Q: Which surface of the target does the binder cover?

A: The target is a carrier domain-containing protein from Chamaesiphon. The binder, an 83-residue minibinder, lays its first and third helices across a mostly helical surface, a hydrophobic patch bordered by charged residues and a serine-containing loop. All structures and binding changes here are computed predictions, not observations.

Q: The target sequence is: MRRGTLDIFETVRTILARNLEIDPEAIDLEFKFHNFIDRLADRRQRLSGSKDLLYYIEAANIYIDLSEAFELHFLADFTDNTCITVADLILLIKSKVDAAP

The starting binder, our first template, is: SFEKEKRRYMRAFKELKEIAEELYEEHEAGGNEEKAEEMAEHADYVQGVLDEFEETEDMEELEDVLIRNADKADEIIDNIAEN

Folding the sequences together gives this model.
């Protein structure tokens, strides 16, 4: 079954809001989720000691949730900086869903 | 909560181990034995950290495992990101 762009957006919005602990309504297509993860990792660093590791933990959990929701294997793409906004992420997800058998 | 954070840490480190294992296979297939061995060592180290996380029973223990392994984990993440 093919997923429409709106359905992908709703799923991505829910996953981001849950992991970043923000209001889903604050997440639109221009939302720059990596910048928000970076700021959250900065805030937590005072408690745990390493920003880079905390950034990784936050980002990995988001991409794992996305992989499960869409039944995809794009976790290695996780370090790719070509996805800046939610819109970029939706296009990436749709591309992978459309290419799957 | 301890259970939520333990799950989040372990999921992230399991992913890190899986990436290292995938790079091991890629380097093996490409004949780069030195990088393949490096990735195998990363995967083994990360498994050791996962074993430590599994044994934790509260937030203090969980955070202690994370802090003790943070520098090495950061090095592995950076090394993997270059490949």
């Amino acid at each position: 079954m093919r997923r429409g762009t709106l359905d992908i957006f709703e799923t991505v919005r829910t996953i981001l809001a849950r992991n970043l602990e923000i209001d889903p309504e604050a997440i639109d297509l221009e939302f720059k989720f990596h910048n928000f993860i970076d700021r959250l990792a900065d805030r937590r660093q005072r408690l745990s000691g390493s920003k880079d590791l905390l950034y990784y933990i936050e980002a990995a959990n988001i991409y794992i949730d996305l992989s499960e929701a869409f039944e995809l294997h794009f976790l290695a793409d996780f370090t790719d900086n070509t996805c800046i906004t939610v819109a970029d992420l939706i296009l990436l997800i749709k591309s992978k869903v459309d290419a799957a058998p | 909560s301890f259970e939520k954070e333990k799950r989040r840490y372990m999921r992230a480190f399991k992913e890190l181990k899986e990436i290292a294992e995938e790079l091991y296979e890629e380097h093996e297939a490409g004949g780069n034995e030195e990088k393949a061995e490096e990735m195998a060592e990363h995967a083994d180290y990360v498994q050791g950290v996962l074993d430590e996380f599994e044994e934790t029973e509260d937030m203090e223990e969980l955070e202690d495992v994370l802090i003790r392994n943070a520098d090495k984990a950061d090095e592995i993440i950076d090394n993997i990101a270059e490949n």

What does R8M/R11Y/D74H do?

A: Binder Arg8 and Arg11 form salt bridges to the target, the first with Glu58 and the second with Asp65 and Glu68, while binder Asp74 hydrogen-bonds to target Ser50. The variant is predicted to bind far worse. It has no reliable docked structure, so the lost salt bridges are only a possible cause.

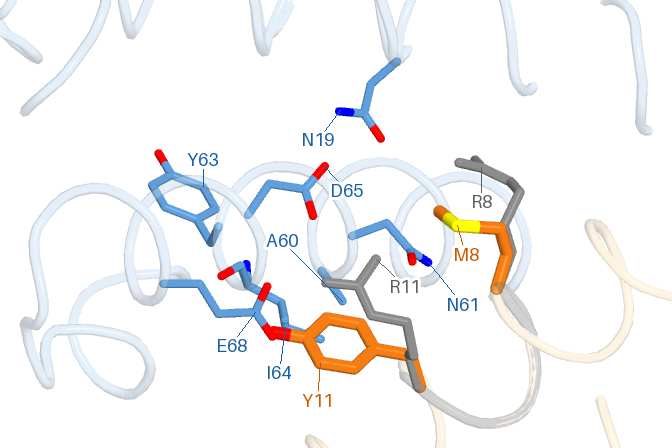
R8M/R11Y overlaid on the template's pose near target Asn61, Asp65 and Glu68, with old side chains gray, new ones orange and target residues blue. Dashes in these pictures mark polar contacts in a single prediction; the description keeps to bonds found in a majority of the models.

Q: What about A12L?

A: Binder Ala12 rests against target Tyr56 and Ile57. The replacement is predicted to be harmful. Leucine adds contact with target Ala60, but binder Phe13 leaves target Leu53, and binder Leu16 loses its backbone hydrogen bond to target Tyr56. The extra bulk probably displaces its neighbors.

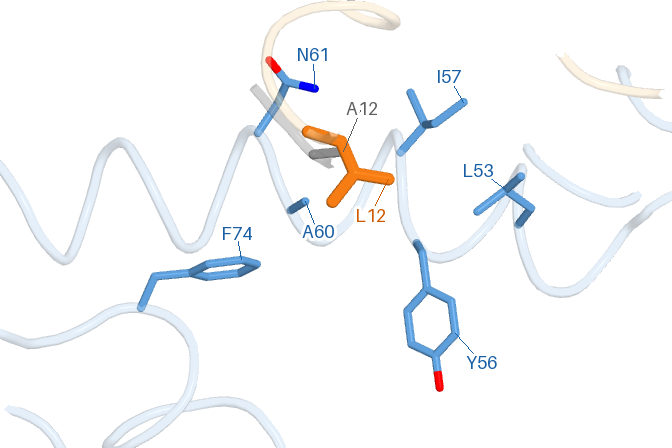
A12L beside target Tyr56, Ile57 and Ala60.

Q: And R11E?

A: Besides its salt bridges, binder Arg11 hydrogen-bonds to target Asn61 and lies against Ile64. Reversing its charge is predicted to impair binding severely. Glutamate only grazes those two residues, and the target's acidic Asp65 and Glu68 likely repel it.

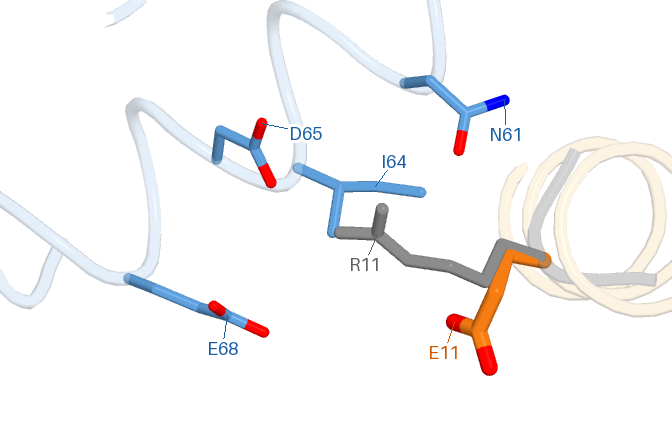
R11E near target Asn61, Ile64, Asp65 and Glu68.

Q: How does R8H/R11V/E15D fare?

A: Both binder arginines engage target Asn61 and nearby acids, and binder Glu15 touches target Leu75. This variant is far inferior by the score. Its placement is too uncertain to give contacts, though it again removes both positive charges facing an acidic surface.

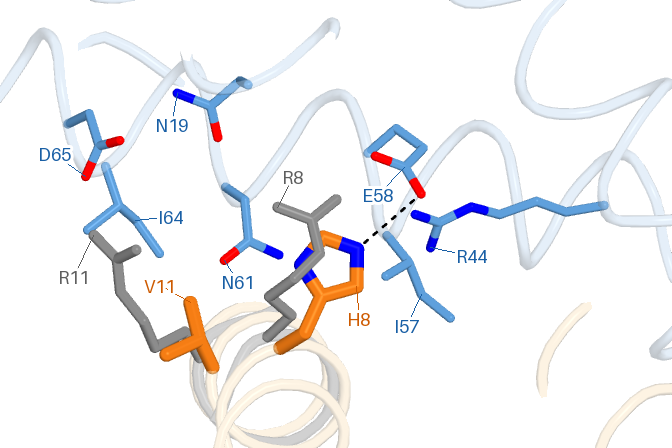
R8H/R11V with target Glu58, Asn61 and Asp65.

Q: What happens with A12Y?

A: The binder's alanine has just a methyl side chain beside target Tyr56 and Ile57. Tyrosine is predicted to bind worse. It reaches target Leu53, Ala60 and Phe78 too, yet binder Leu16 loses its hold on target Tyr56. The added contacts apparently fail to repay that loss.

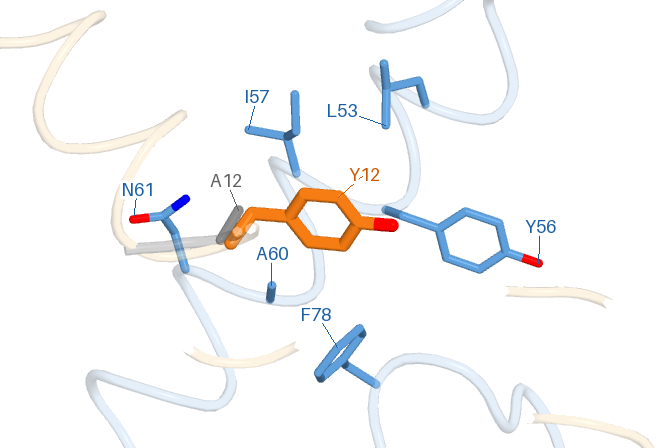
A12Y among target Leu53, Tyr56, Ala60 and Phe78.

Q: And E15L?

A: Binder Glu15 leans on the hydrophobic target Leu75. Leucine is predicted to improve binding, and this variant becomes the template. It keeps that contact and adds target Ala60 and Ile64, suggesting that this nonpolar patch prefers a hydrocarbon to a charge, which is costly to shield from water.

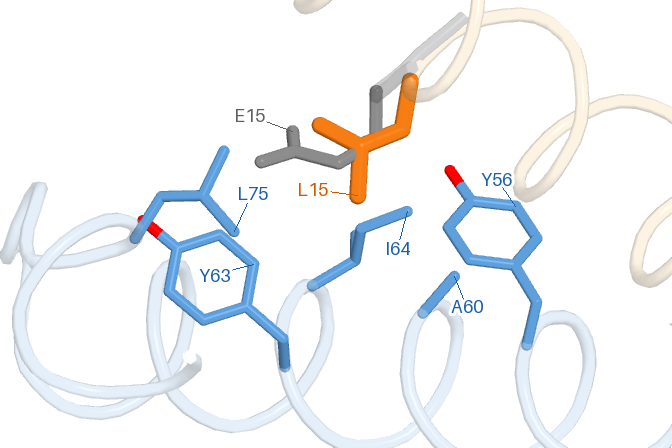
E15L beside target Ala60, Ile64 and Leu75.

Q: What does A12W do on this template?

A: Binder Ala12 still sits against target Tyr56 and Ile57. Tryptophan is predicted to impair binding. It also touches target Leu53 and Ala60, but binder Leu15 loses target Ile64 and binder Leu16 loses target Tyr56. As with leucine and tyrosine, crowding is the likely cause.

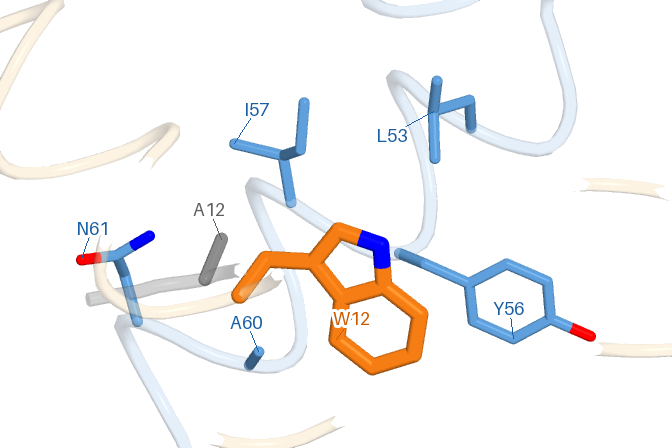
A12W among target Leu53, Tyr56, Ile57 and Ala60.

Q: What about A12L/L15H/I77M?

A: Binder Ala12 meets target Tyr56 and Ile57, binder Leu15 covers the nonpolar patch, and binder Ile77 touches target Leu53 and Tyr56. The combination is predicted to be very harmful. On the target, the new leucine contacts Ile57 and Ala60, histidine keeps only Ile64, and methionine only Tyr56. Crowding and thinner hydrophobic coverage may both contribute.

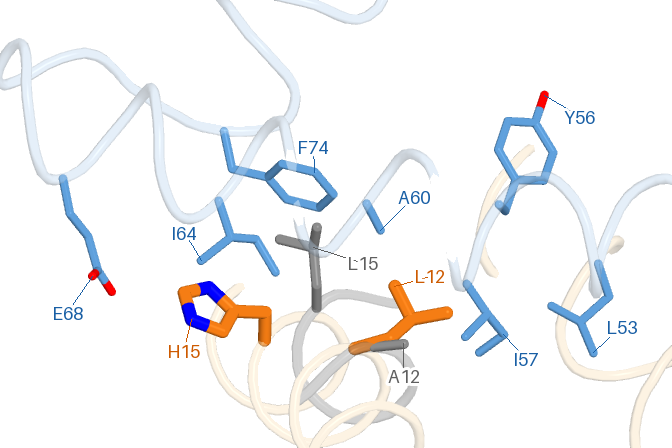
A12L/L15H near target Tyr56, Ile57, Ala60 and Ile64.

Q: How does R8M/A70S/D78K compare?

A: Binder Arg8 bonds with target Asn19, Glu58 and Asn61. Binder Ala70 brushes target Ser50 and Leu53, and binder Asp78 sits near the like-charged target Asp52. The variant is superior by the score and becomes the template. Methionine lies against target Ile57 and Asn61, keeping the backbone hydrogen bond to the latter, while serine and lysine make only glancing contacts. Relief of the repulsion is a plausible reason, but no replacement is isolated.

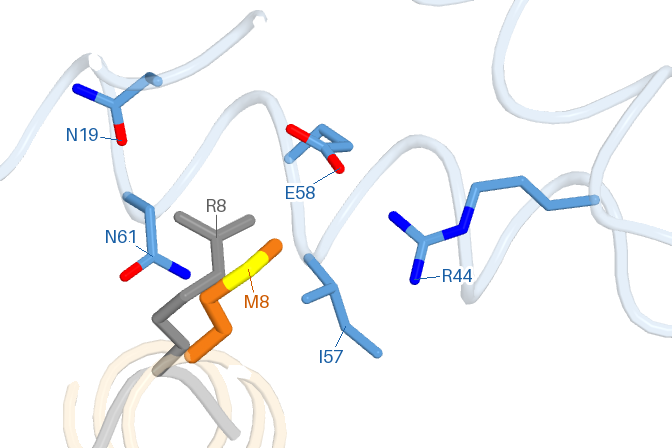
R8M near target Ile57, Glu58 and Asn61.

Q: And R11V/I19M/S70N?

A: Binder Arg11 pairs with target Asp65, binder Ile19 touches target Leu75, and binder Ser70 skims the target loop. This variant is predicted to bind worse. Methionine adds target Tyr56 and asparagine rests on target Ser50, but valine meets target Asn61 and Ile64 without a hydrogen bond or salt bridge. That loss may outweigh the gains.

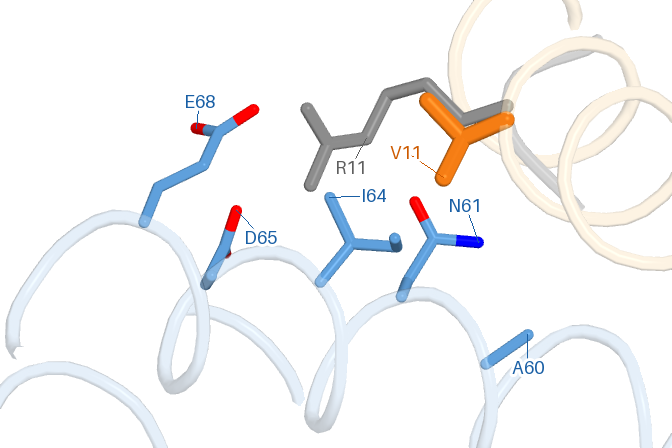
R11V near target Asn61, Ile64 and Asp65.

Q: What does S70K do alone?

A: Binder Ser70 lightly touches target Ser48, Ser50 and Leu53. Lysine is predicted to impair binding greatly. It reaches target Leu47, which hardly explains so large a drop; perhaps a long, charged chain fits poorly against the loop.

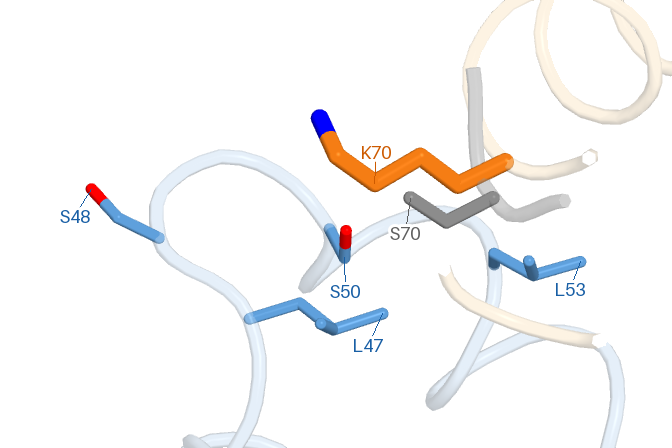
S70K beside target Leu47, Ser48, Ser50 and Leu53.

Q: What about M8R/I19Q/D74S?

A: Binder Met8 contacts target Ile57 and Asn61, binder Ile19 meets target Leu75, and binder Asp74 hydrogen-bonds to target Ser50 and the Leu53 backbone. Together the replacements are predicted to be helpful, giving a new template. Arginine regains the bridge to target Glu58, glutamine hydrogen-bonds to target Tyr56 while retaining Leu75, and serine keeps the bond to target Ser50. The added polar contacts may be responsible, though their shares are unknown.

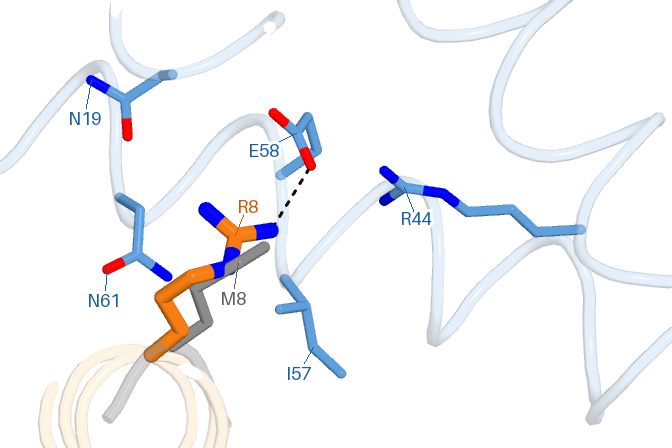
M8R near target Arg44, Glu58 and Asn61.

Q: How does K4S/Q19I/I67S fare?

A: Binder Lys4 pairs with target Glu21, binder Gln19 engages target Tyr56 and Leu75, and binder Ile67 rests on target Ser48. By the score, the variant is far inferior. Binder Ser4 and Ile19 make no lasting contact, and Ser67 only grazes its partner, so several losses may add up.

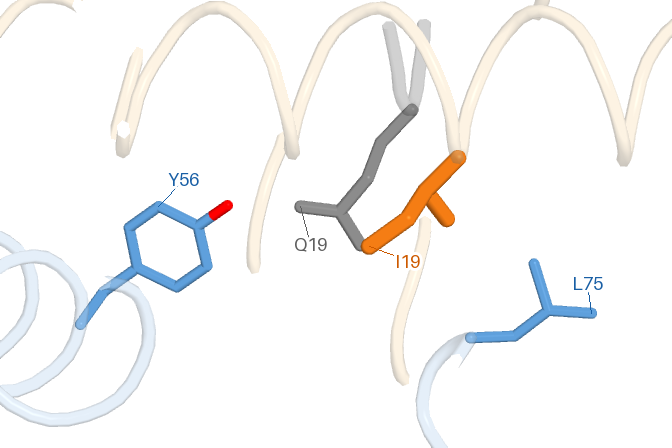
Q19I with target Tyr56 and Leu75.

Q: And Q19F?

A: Binder Gln19 offers a hydrogen bond to target Tyr56 and touches Leu75. Phenylalanine is predicted to be harmful. It lies against target Leu75 and Phe78, but its ring cannot make that bond, which suggests the polar contact is worth more here than extra hydrophobic surface.

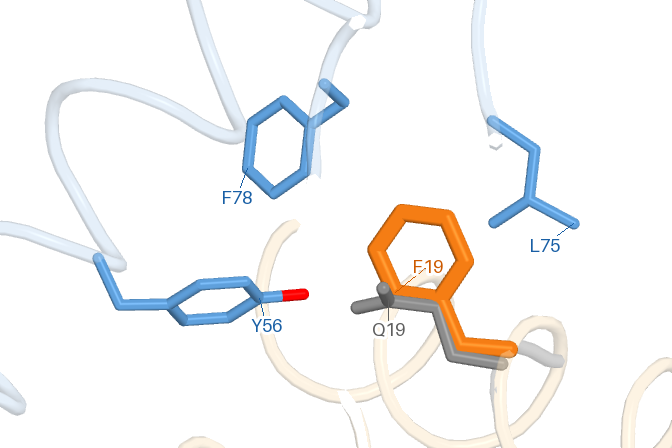
Q19F beside target Tyr56, Leu75 and Phe78.

Q: What happens with K4L?

A: Binder Lys4 forms a salt bridge with target Glu21. Replacing it is predicted to be harmless but no improvement, so the template stays. Leucine finds no stable partner, implying that the bridge contributes little, as is common for ion pairs exposed to water.

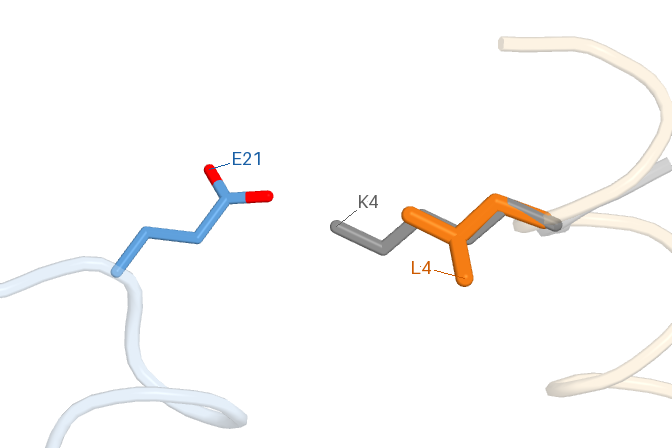
K4L with target Glu21.

Q: What about A20S/E28M/E55A?

A: None of these binder residues consistently touches the target. Predicted binding is about unchanged, and the template is kept. The new side chains also stay off the interface, which likely explains the tie; binder Arg11 gains a bridge to target Glu68 without evident benefit.

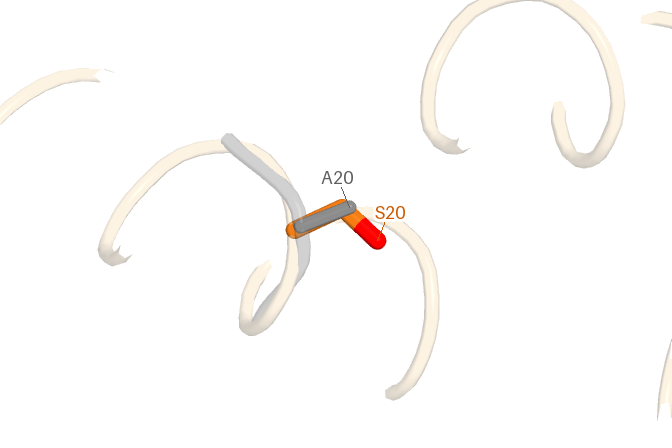
A20S, with no target residue close enough to draw.

Q: Which design is best overall?

A: It is the template carrying E15L/I19Q/A70S/D74S/D78K, with binder Arg8 restored. It is predicted to bind far better than the start, with a confidently modelled interface.

Its sequence is: SFEKEKRRYMRAFKLLKEQAEELYEEHEAGGNEEKAEEMAEHADYVQGVLDEFEETEDMEELEDVLIRNSDKASEIIKNIAEN

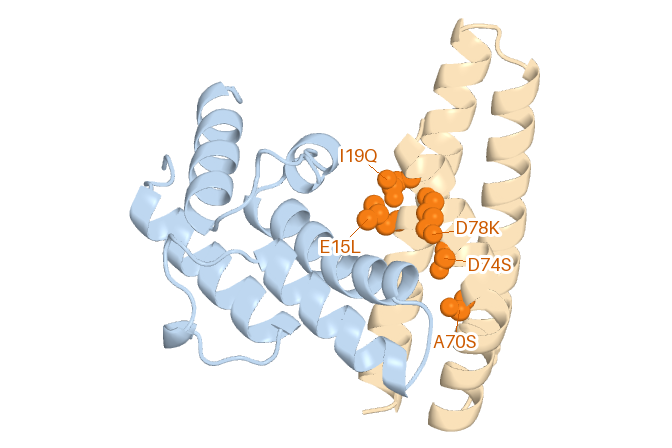
The final complex, with the target pale blue, the binder pale orange and side chains that differ from the start as orange spheres.

Q: What does this target want from a binder?

A: On the binder's first helix, the predictions favor Arg11 facing the target's acids, a small Ala12, a hydrophobic Leu15, and Gln19 hydrogen-bonding to target Tyr56. Binder position 8 appears in improved variants as either arginine or methionine, and Lys4 seems dispensable.

On the third helix, the favored design surrounds target Leu53 with binder Leu66, Ala73 and Ile77. Binder Ser70 and Ser74 hydrogen-bond to target Ser50, and binder Lys78 pairs with target Asp52, though these three replacements only arrive in combinations. The predictions disfavor bulk at binder position 12, an acid at 11, phenylalanine at 19 and lysine at 70.